# Changing a minibinder against a Lactococcus YdhG-like protein

The target is a YdhG-like domain-containing protein from Lactococcus.

Target sequence: MEKAKPFEDYFNDERLEHDKLARMKLTREIVHEIYPDVQERVSYAMPGFYPKKAKKATQQLFLLMANKNWLGLYGTQGVDPTVFDPFLENGIGAGKGSLQVPYDFDEAMFRQLLAVVIEQNFLRHGLDLK

Starting binder: STESEEERSARIANEQAVEGMRLVFELGDTEEAKRRAHRIIRAAGLSEDEAKEIVAFGETGMNDPELKENLRRASQ

The predicted pose of the binder on its target:
Amino acid sequence: MEKAKPFEDYFNDERLEHDKLARMKLTREIVHEIYPDVQERVSYAMPGFYPKKAKKATQQLFLLMANKNWLGLYGTQGVDPTVFDPFLENGIGAGKGSLQVPYDFDEAMFRQLLAVVIEQNFLRHGLDLK
Amino acid sequence: STESEEERSARIANEQAVEGMRLVFELGDTEEAKRRAHRIIRAAGLSEDEAKEIVAFGETGMNDPELKENLRRASQ
């Protein structure tokens, strides 16, 4: 039975296969490059990235989980799904409020995807939260 | 514990979010289940916007088996 862990523990979990753990760490690095003031918090028993001034657990930029076959990105509910069309055409999947990113998804496009998710959720939650 | 007031409020809000999500999972993706989960979340003191976001996240989990299982294990 596994409960929520400290944020750091999701990024040094040696039970994950190497490529999955590497993609988790890459995601964390890219987010800090895009938005240096990002806040790292745990929500829904998953690591999450938040605006600096976020006061509410629901104001995440996104959450992530290392799924068996893909990196799951969550917290995209309420985003116009057509903004993801270029990425869907290049190998990601999507559900309602989720993105399914293969662990070998092109890194340059992955950086662009994360930037889009962050921008869209800033627009949804409020740019004043920066 | 040495939990700050802000940390306590965040912990309580997270616990209520997990409970609201569990109700959506167990009662199904019906309008009644969503309204009931919304009411429980609001009764815990969370805002209308927070309740809408949490219920929407529950709907995400209905269509994502690994997310649903992760949330189920976390609630135990």

All structures and binding outcomes here are computed predictions, not measurements.

## Binder helices 3 and 1

Round 1. The binder's p.Glu59Ser variant and the starting design, which serves as the reference, are predicted to bind about equally. True or false?

Result: False; the variant is predicted to bind worse and is dropped. Binder Glu59, in helix 3, forms a salt bridge with target Lys96. Serine still touches that lysine but has no charge, so the lost pairing probably explains the decline.

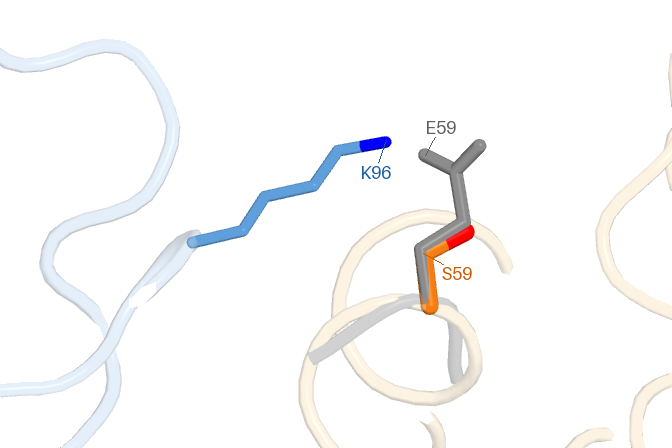
Close-up of p.Glu59Ser, with the old side chain in gray, the new one in orange and target Lys96 in blue. Throughout, dashed lines are the polar contacts of just the one model drawn; some don't hold up in repeat predictions, and the text doesn't count them.

Round 2. Is the p.Phe25Leu variant predicted to bind more tightly or more loosely than the reference?

Result: More tightly in the prediction, so it becomes the reference. Neither side chain at this helix 1 position makes lasting contact with the target. Elsewhere, binder Gln76 leaves target Met1. The contacts do not explain the gain.

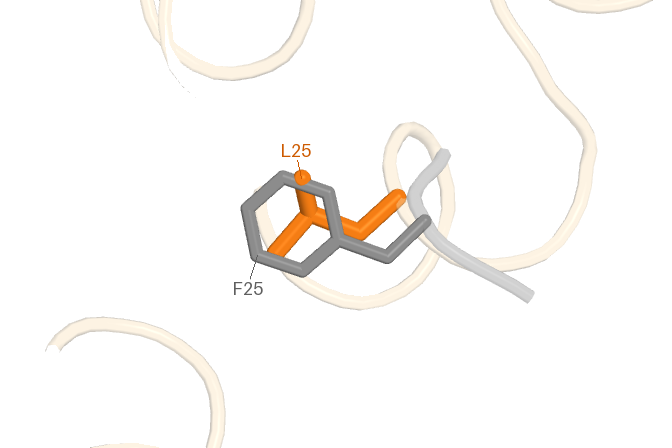
Close-up of p.Phe25Leu, with no target residue near enough to draw.

## Binder helix 4

Round 3. True or false: p.Glu66Leu/p.Leu67Gly is expected to bind less tightly than the reference?

Result: True; predicted binding is far weaker, and the pair is discarded. In the reference, binder Glu66 touches target Asn67 and hydrogen-bonds to the Lys68 backbone, while binder Leu67 rests against target Met46 and Tyr74. The variant cannot be placed reliably on the target. Glycine may remove hydrophobic packing and loosen the helix, but this round cannot separate the two changes.

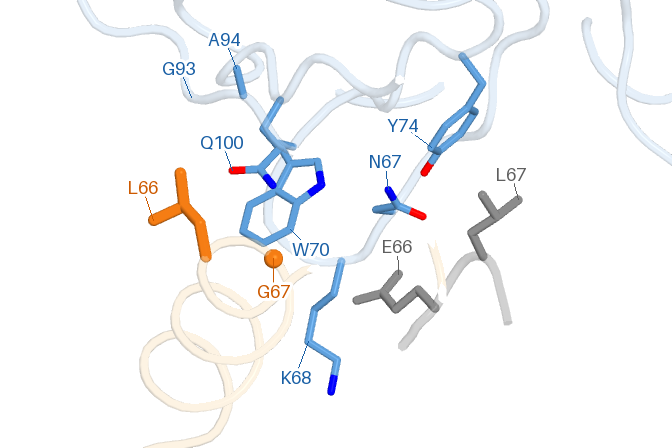
The p.Glu66Leu/p.Leu67Gly variant laid onto the earlier pose, near target Asn67, Lys68, Trp70 and Tyr74.

Round 4. The p.Glu66Tyr/p.Ala74Leu variant and the reference have about equal predicted binding. True or false?

Result: True, about equal as modelled, and the reference stays. Binder Tyr66 trades glutamate's hydrogen bond to target Lys68 for bonds to Asn69, and lies against Asn67, Lys68 and Trp70. Binder Leu74 settles onto target Tyr44 and Ala45, which alanine only grazes. The added contact brings no net benefit.

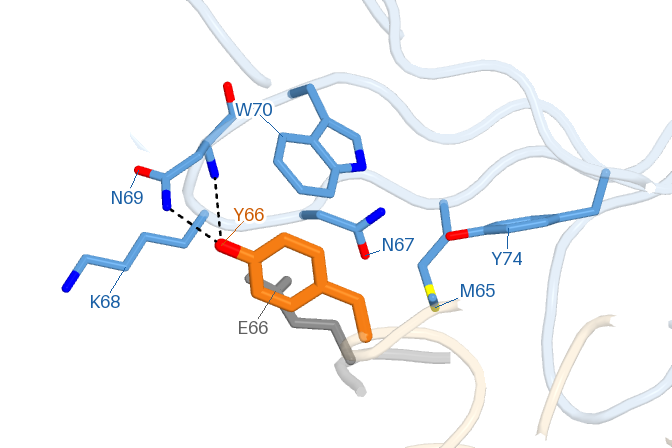
Close-up of p.Glu66Tyr beside target Asn67, Lys68, Asn69 and Trp70.

Round 5. Does p.Arg73Asp tighten or loosen predicted binding relative to the reference?

Result: Neither; the variant is expected to bind about as well and is not kept. Neither arginine nor aspartate here engages the target steadily, although neighboring binder Ala74 gains contact with target Ala45. The charge reversal probably matters little because it lies outside the contact surface.

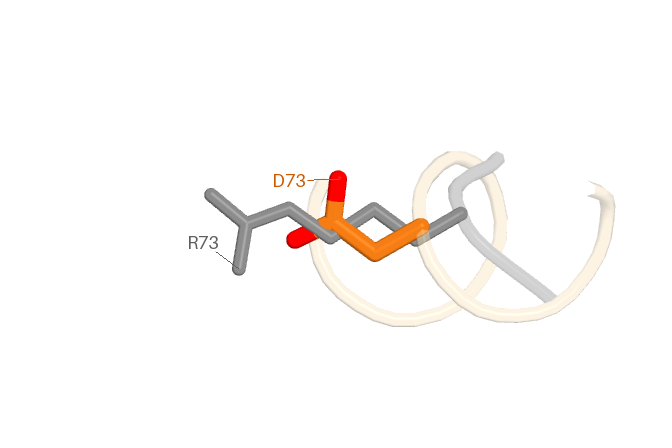
Close-up of p.Arg73Asp, with no target residue within drawing range.

Round 6. True or false: p.Glu66Pro is modelled to bind less tightly than the reference?

Result: False; predicted binding is roughly equal, and the reference holds. Proline keeps the contact with target Asn67 but gives up the hydrogen bond to the Lys68 backbone. Binder Asp64 gains packing against target Tyr74, and binder Asn70 bonds to the target's Ala45 backbone. Position 66 thus looks tolerant, making the loss of Leu67 the likelier cause in round 3.

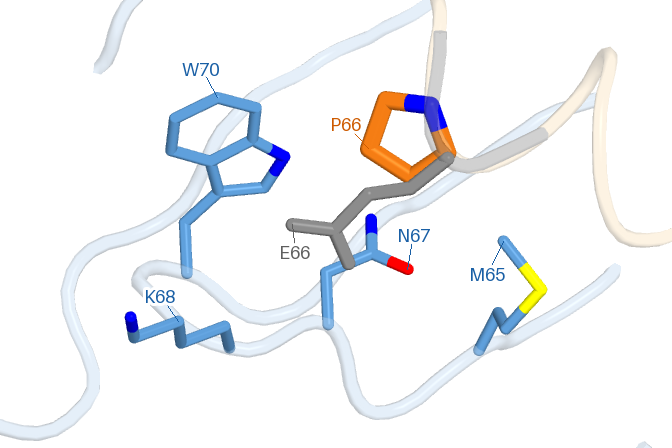
Close-up of p.Glu66Pro with target Met65, Asn67, Lys68 and Trp70.

Round 7. The p.Leu71Ile variant and the reference are expected to bind about equally. True or false?

Result: False; the variant is predicted to bind far better and becomes the reference. Both isomers lie against target Tyr44, so the contact differences are elsewhere. Binder Asn14 gains packing against target Val42 and a hydrogen bond to the Ala45 backbone, and binder Glu15 reaches target Met1. Meanwhile, binder Asn70 loses its bond to the target's Tyr44 backbone. Isoleucine branches closer to the backbone than leucine, which may change how helix 1 sits on the target.

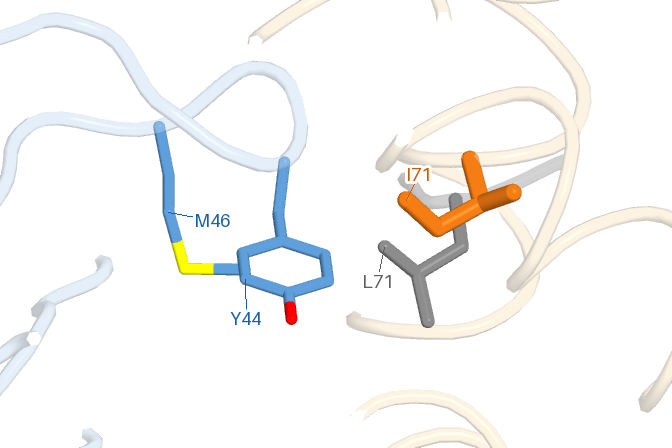
Close-up of p.Leu71Ile next to target Tyr44 and Met46.

## Binder helix 1 and the surroundings of target Tyr44

Round 8. Would you expect p.Val18Tyr/p.Glu19Ala to bind more tightly or more loosely than the reference?

Result: More loosely, by prediction, so neither change is kept. Binder Val18 contacts target Met1, Tyr44 and Ala45, whereas tyrosine contacts Glu2 and Tyr44. Binder Ala19 loses glutamate's faint touch on target Met1. Nearby, binder Asn14 swaps its hydrogen bonds to the target's Tyr44 and Ala45 backbone for bonds to Val42 and Ser43. The bulky ring may shift the helix, though neither change is tested alone.

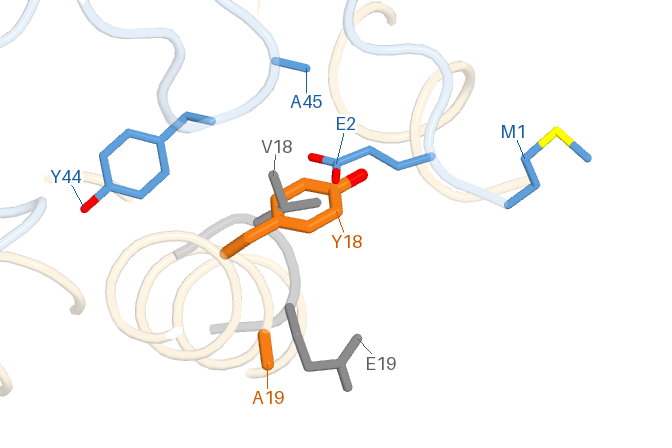
Close-up of p.Val18Tyr/p.Glu19Ala with target Met1, Glu2, Tyr44 and Ala45.

Round 9. True or false: p.Leu27Pro has weaker predicted binding than the reference?

Result: False; computed binding is roughly equal, and the reference is unchanged. Neither residue has a stable contact with the target. Contacts shift elsewhere: binder Phe57 and Thr60 reach target Gly75 and Ser98, respectively, while binder Asn14 loses its bond to target Ala45. Proline often disrupts helices, but this site seems to accommodate it.

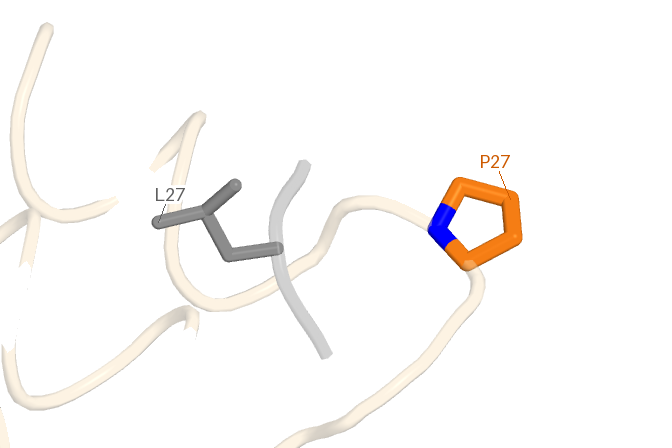
Close-up of p.Leu27Pro, with the old binder laid onto the new pose and no target residue close enough to show.

Round 10. The p.Glu15Ile/p.Phe57Gln variant roughly matches the reference in predicted binding. True or false?

Result: True; they are modelled to bind about equally, and the pair is not adopted. Binder Ile15 touches target Met1, as glutamate does. In helix 3, binder Phe57 spans target Tyr44, Met46, Leu63, Tyr74 and Gln77, while glutamine keeps only Tyr44. Either the ring contributes less than its contacts suggest, or the other change compensates.

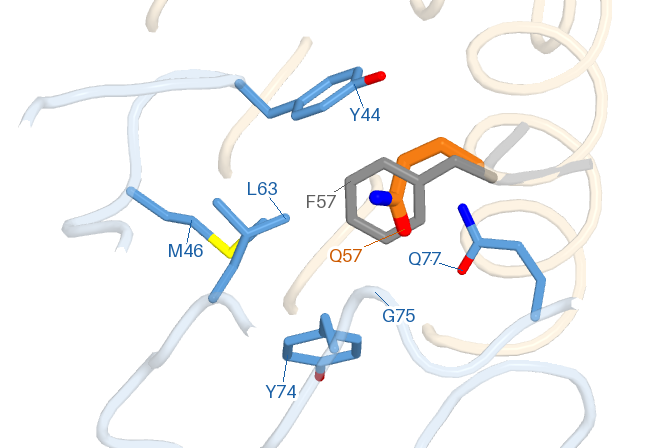
Close-up of p.Phe57Gln among target Tyr44, Met46, Leu63, Tyr74 and Gln77.

Round 11. Is modelled binding tighter or looser with p.Asn14Val than with the reference?

Result: Far looser in the prediction, and the change is discarded. Binder Asn14 sits against target Val42 and Ser43 and hydrogen-bonds to the backbone of Tyr44 and Ala45. Valine only brushes target Ser43 and Ala57, and binder Val18 loses its hold on target Met1 and Tyr44. The amide probably anchors this stretch of helix to the target's backbone, and valine offers nothing in its place.

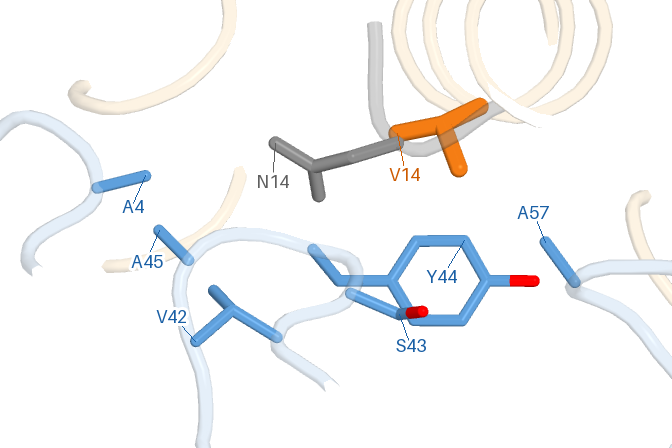
Close-up of p.Asn14Val near target Val42, Ser43, Tyr44, Ala45 and Ala57.

Round 12. True or false: p.Met21Gln/p.Arg73Tyr is predicted to bind less tightly than the reference?

Result: True; expected binding is much weaker, and the reference stays. Binder Gln21 still meets target Tyr44, as methionine does. In helix 4, binder Tyr73 skims target Glu2 and Lys3, where arginine has no steady partner. Binder Asn14 loses its contact with target Val42 and its bond to Ala45. A polar residue may suit the Tyr44 ring less well than methionine, but either change could be responsible.

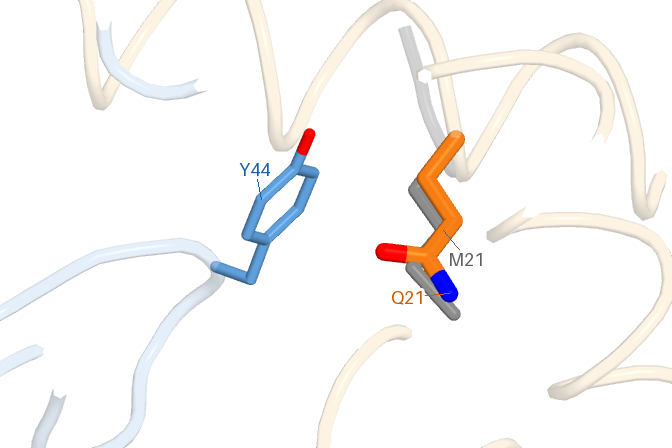
Close-up of p.Met21Gln against target Tyr44.

## The target loops around Lys96, Tyr44 and Lys56

Round 13. The p.Glu59Trp/p.Ile71Val variant and the reference are computed to bind about equally. True or false?

Result: False; the variant is predicted to bind worse and is dropped. Binder Trp59 replaces the salt bridge to target Lys96 with a glancing contact, and the shorter binder Val71 no longer holds target Tyr44. Both losses plausibly matter, in line with rounds 1 and 7, but their shares are unknown.

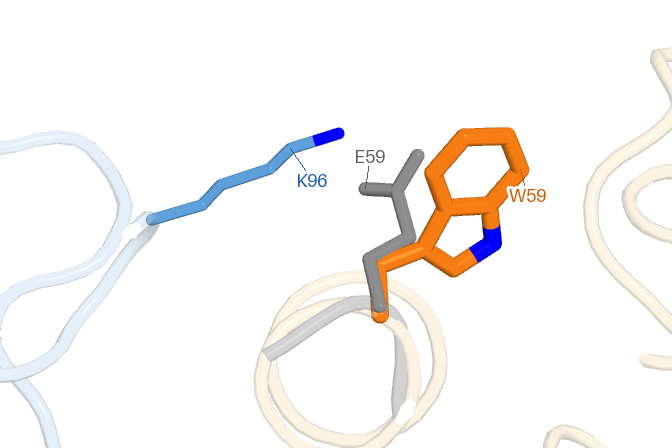
Close-up of p.Glu59Trp beside target Lys96.

Round 14. Does the prediction have p.Asn14Met/p.Glu50Asp binding more tightly or more loosely than the reference?

Result: Much more loosely, as modelled, so the pair is set aside. Binder Met14 touches target Tyr44 but lacks asparagine's bonds to the backbone, and binder Val18 leaves target Met1 and Ala45. In helix 3, binder Asp50 keeps glutamate's contacts with target Lys56 and Thr58, adding a salt bridge to the former and a hydrogen bond to the latter. Given round 11, losing Asn14 is the likelier cause.

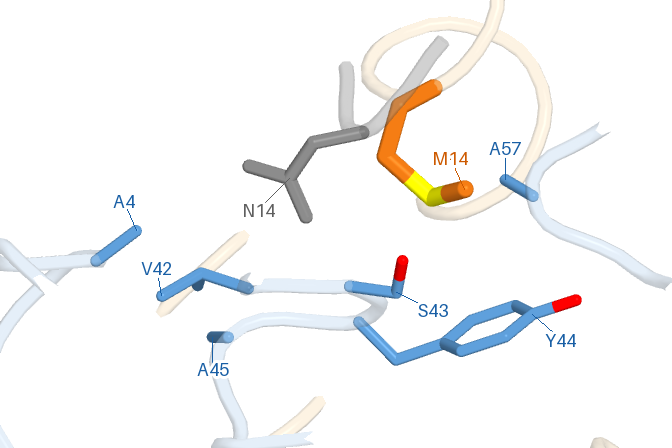
Close-up of p.Asn14Met with target Val42, Ser43, Tyr44 and Ala45.

Round 15. True or false: p.Glu6Phe/p.Asn14Met is expected to bind less tightly than the reference?

Result: False; it is predicted to bind more tightly and becomes the reference. Binder Glu6, in helix 1, has no steady partner, but phenylalanine nestles among target Arg41, Tyr50, Lys56 and Ala57. Binder Glu5 reaches target Lys55, and binder Ser9 touches target Lys56 and bonds to the Ala57 backbone. Binder Met14 again exchanges asparagine's hydrogen bonds for contact with target Tyr44. Since Met14 also appears in round 14, Phe6 probably supplies a new anchor, its ring suiting the tyrosine and the long carbon chains of arginine and lysine. It is not tested alone, however.

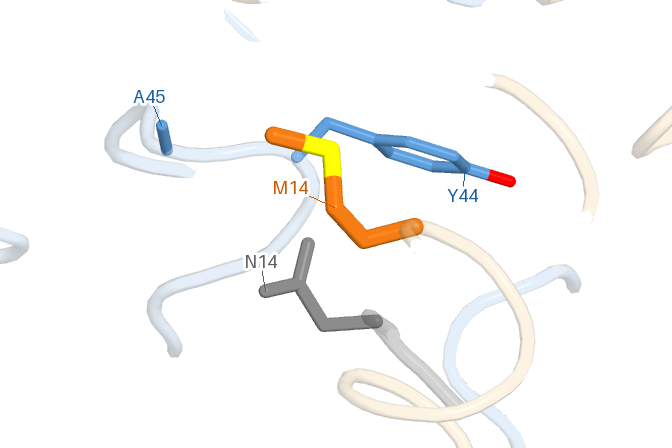
Close-up of p.Asn14Met by target Tyr44 and Ala45, with the old binder laid onto the new pose.

Round 16. Should p.Phe57Val be expected to bind more tightly or more loosely than the reference?

Result: Neither; predicted binding is about the same, and Phe57 stays. Valine retains contact with target Tyr44 but loses Met46, while binder Asn70 and Ile71 both regain contact with target Tyr44. Together with round 10, this suggests that binder position 57 does not need a ring.

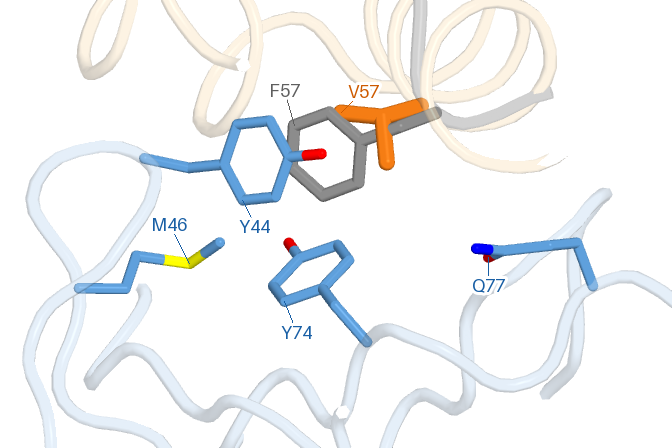
Close-up of p.Phe57Val with target Tyr44, Met46, Tyr74 and Gln77.

Round 17. True or false: p.Glu50Arg/p.Leu67Arg is modelled to bind less tightly than the reference?

Result: True; predicted binding is far weaker, and the pair is discarded. In the reference, binder Glu50 lies against target Lys56 and Thr58, and binder Leu67 against target Met46 and Tyr74. The variant's placement is too uncertain to assign contacts. Arginine at position 50 might repel target Lys56, and at 67 it would put a charge on a hydrophobic patch. Either or both could matter.

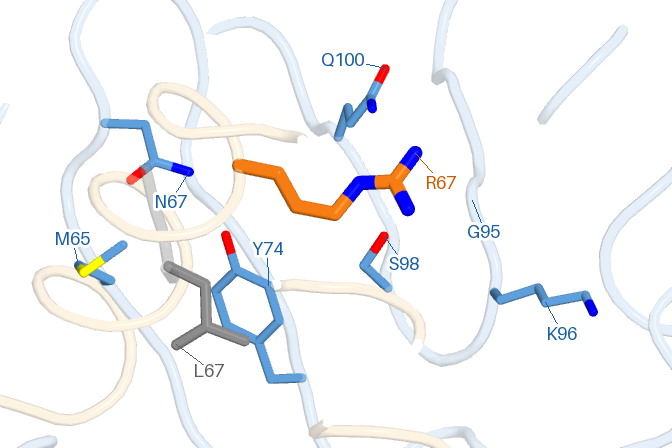
Close-up of p.Leu67Arg, with the variant laid onto the earlier pose near target Met65, Asn67, Tyr74 and Lys96.

## The whole interface

The best design comes from round 15 and carries p.Glu6Phe/p.Asn14Met/p.Phe25Leu/p.Leu71Ile. It is predicted to bind far better than the starting design, and its interface is modelled with confidence.

Final binder: STESEFERSARIAMEQAVEGMRLVLELGDTEEAKRRAHRIIRAAGLSEDEAKEIVAFGETGMNDPELKENIRRASQ

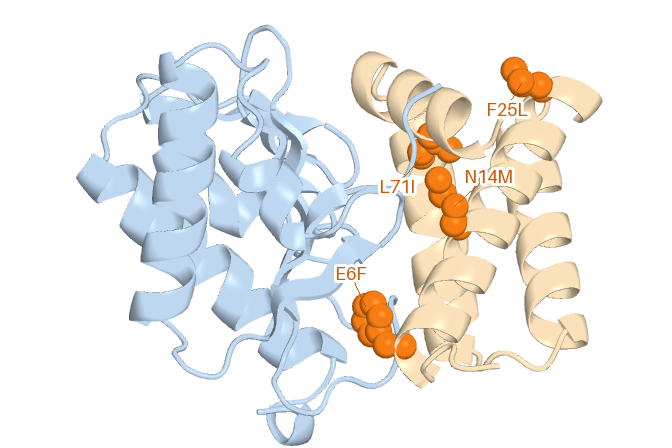
The final complex, with the target in pale blue, the binder in pale orange and the side chains that differ from the start as orange spheres.

What does this target want from a binder?

In binder helix 1, the predictions favor a firm anchor. One option is Asn14, hydrogen-bonded to the target's Tyr44 and Ala45 backbone. The better one pairs Met14 with an aromatic Phe6 set among target Arg41, Tyr50, Lys56 and Ala57. Leu25 is also favored, for reasons the contacts do not reveal.

In helices 3 and 4, they favor an acidic binder residue 59 facing target Lys96, isoleucine at 71 near target Tyr44, and probably a hydrophobic Leu67 against target Met46 and Tyr74. Binder Glu53 pairs with target Arg124, and binder Thr60 bonds to the target's Lys96 backbone, though neither is varied. Binder positions 57 and 66 look tolerant despite their contacts.

The predictions argue against removing the charge at binder position 59 or replacing Asn14 without another anchor. Glycine or arginine at 67, arginine at 50, glutamine at 21, tyrosine at 18 and valine at 71 also look risky, although each appears only alongside a second change.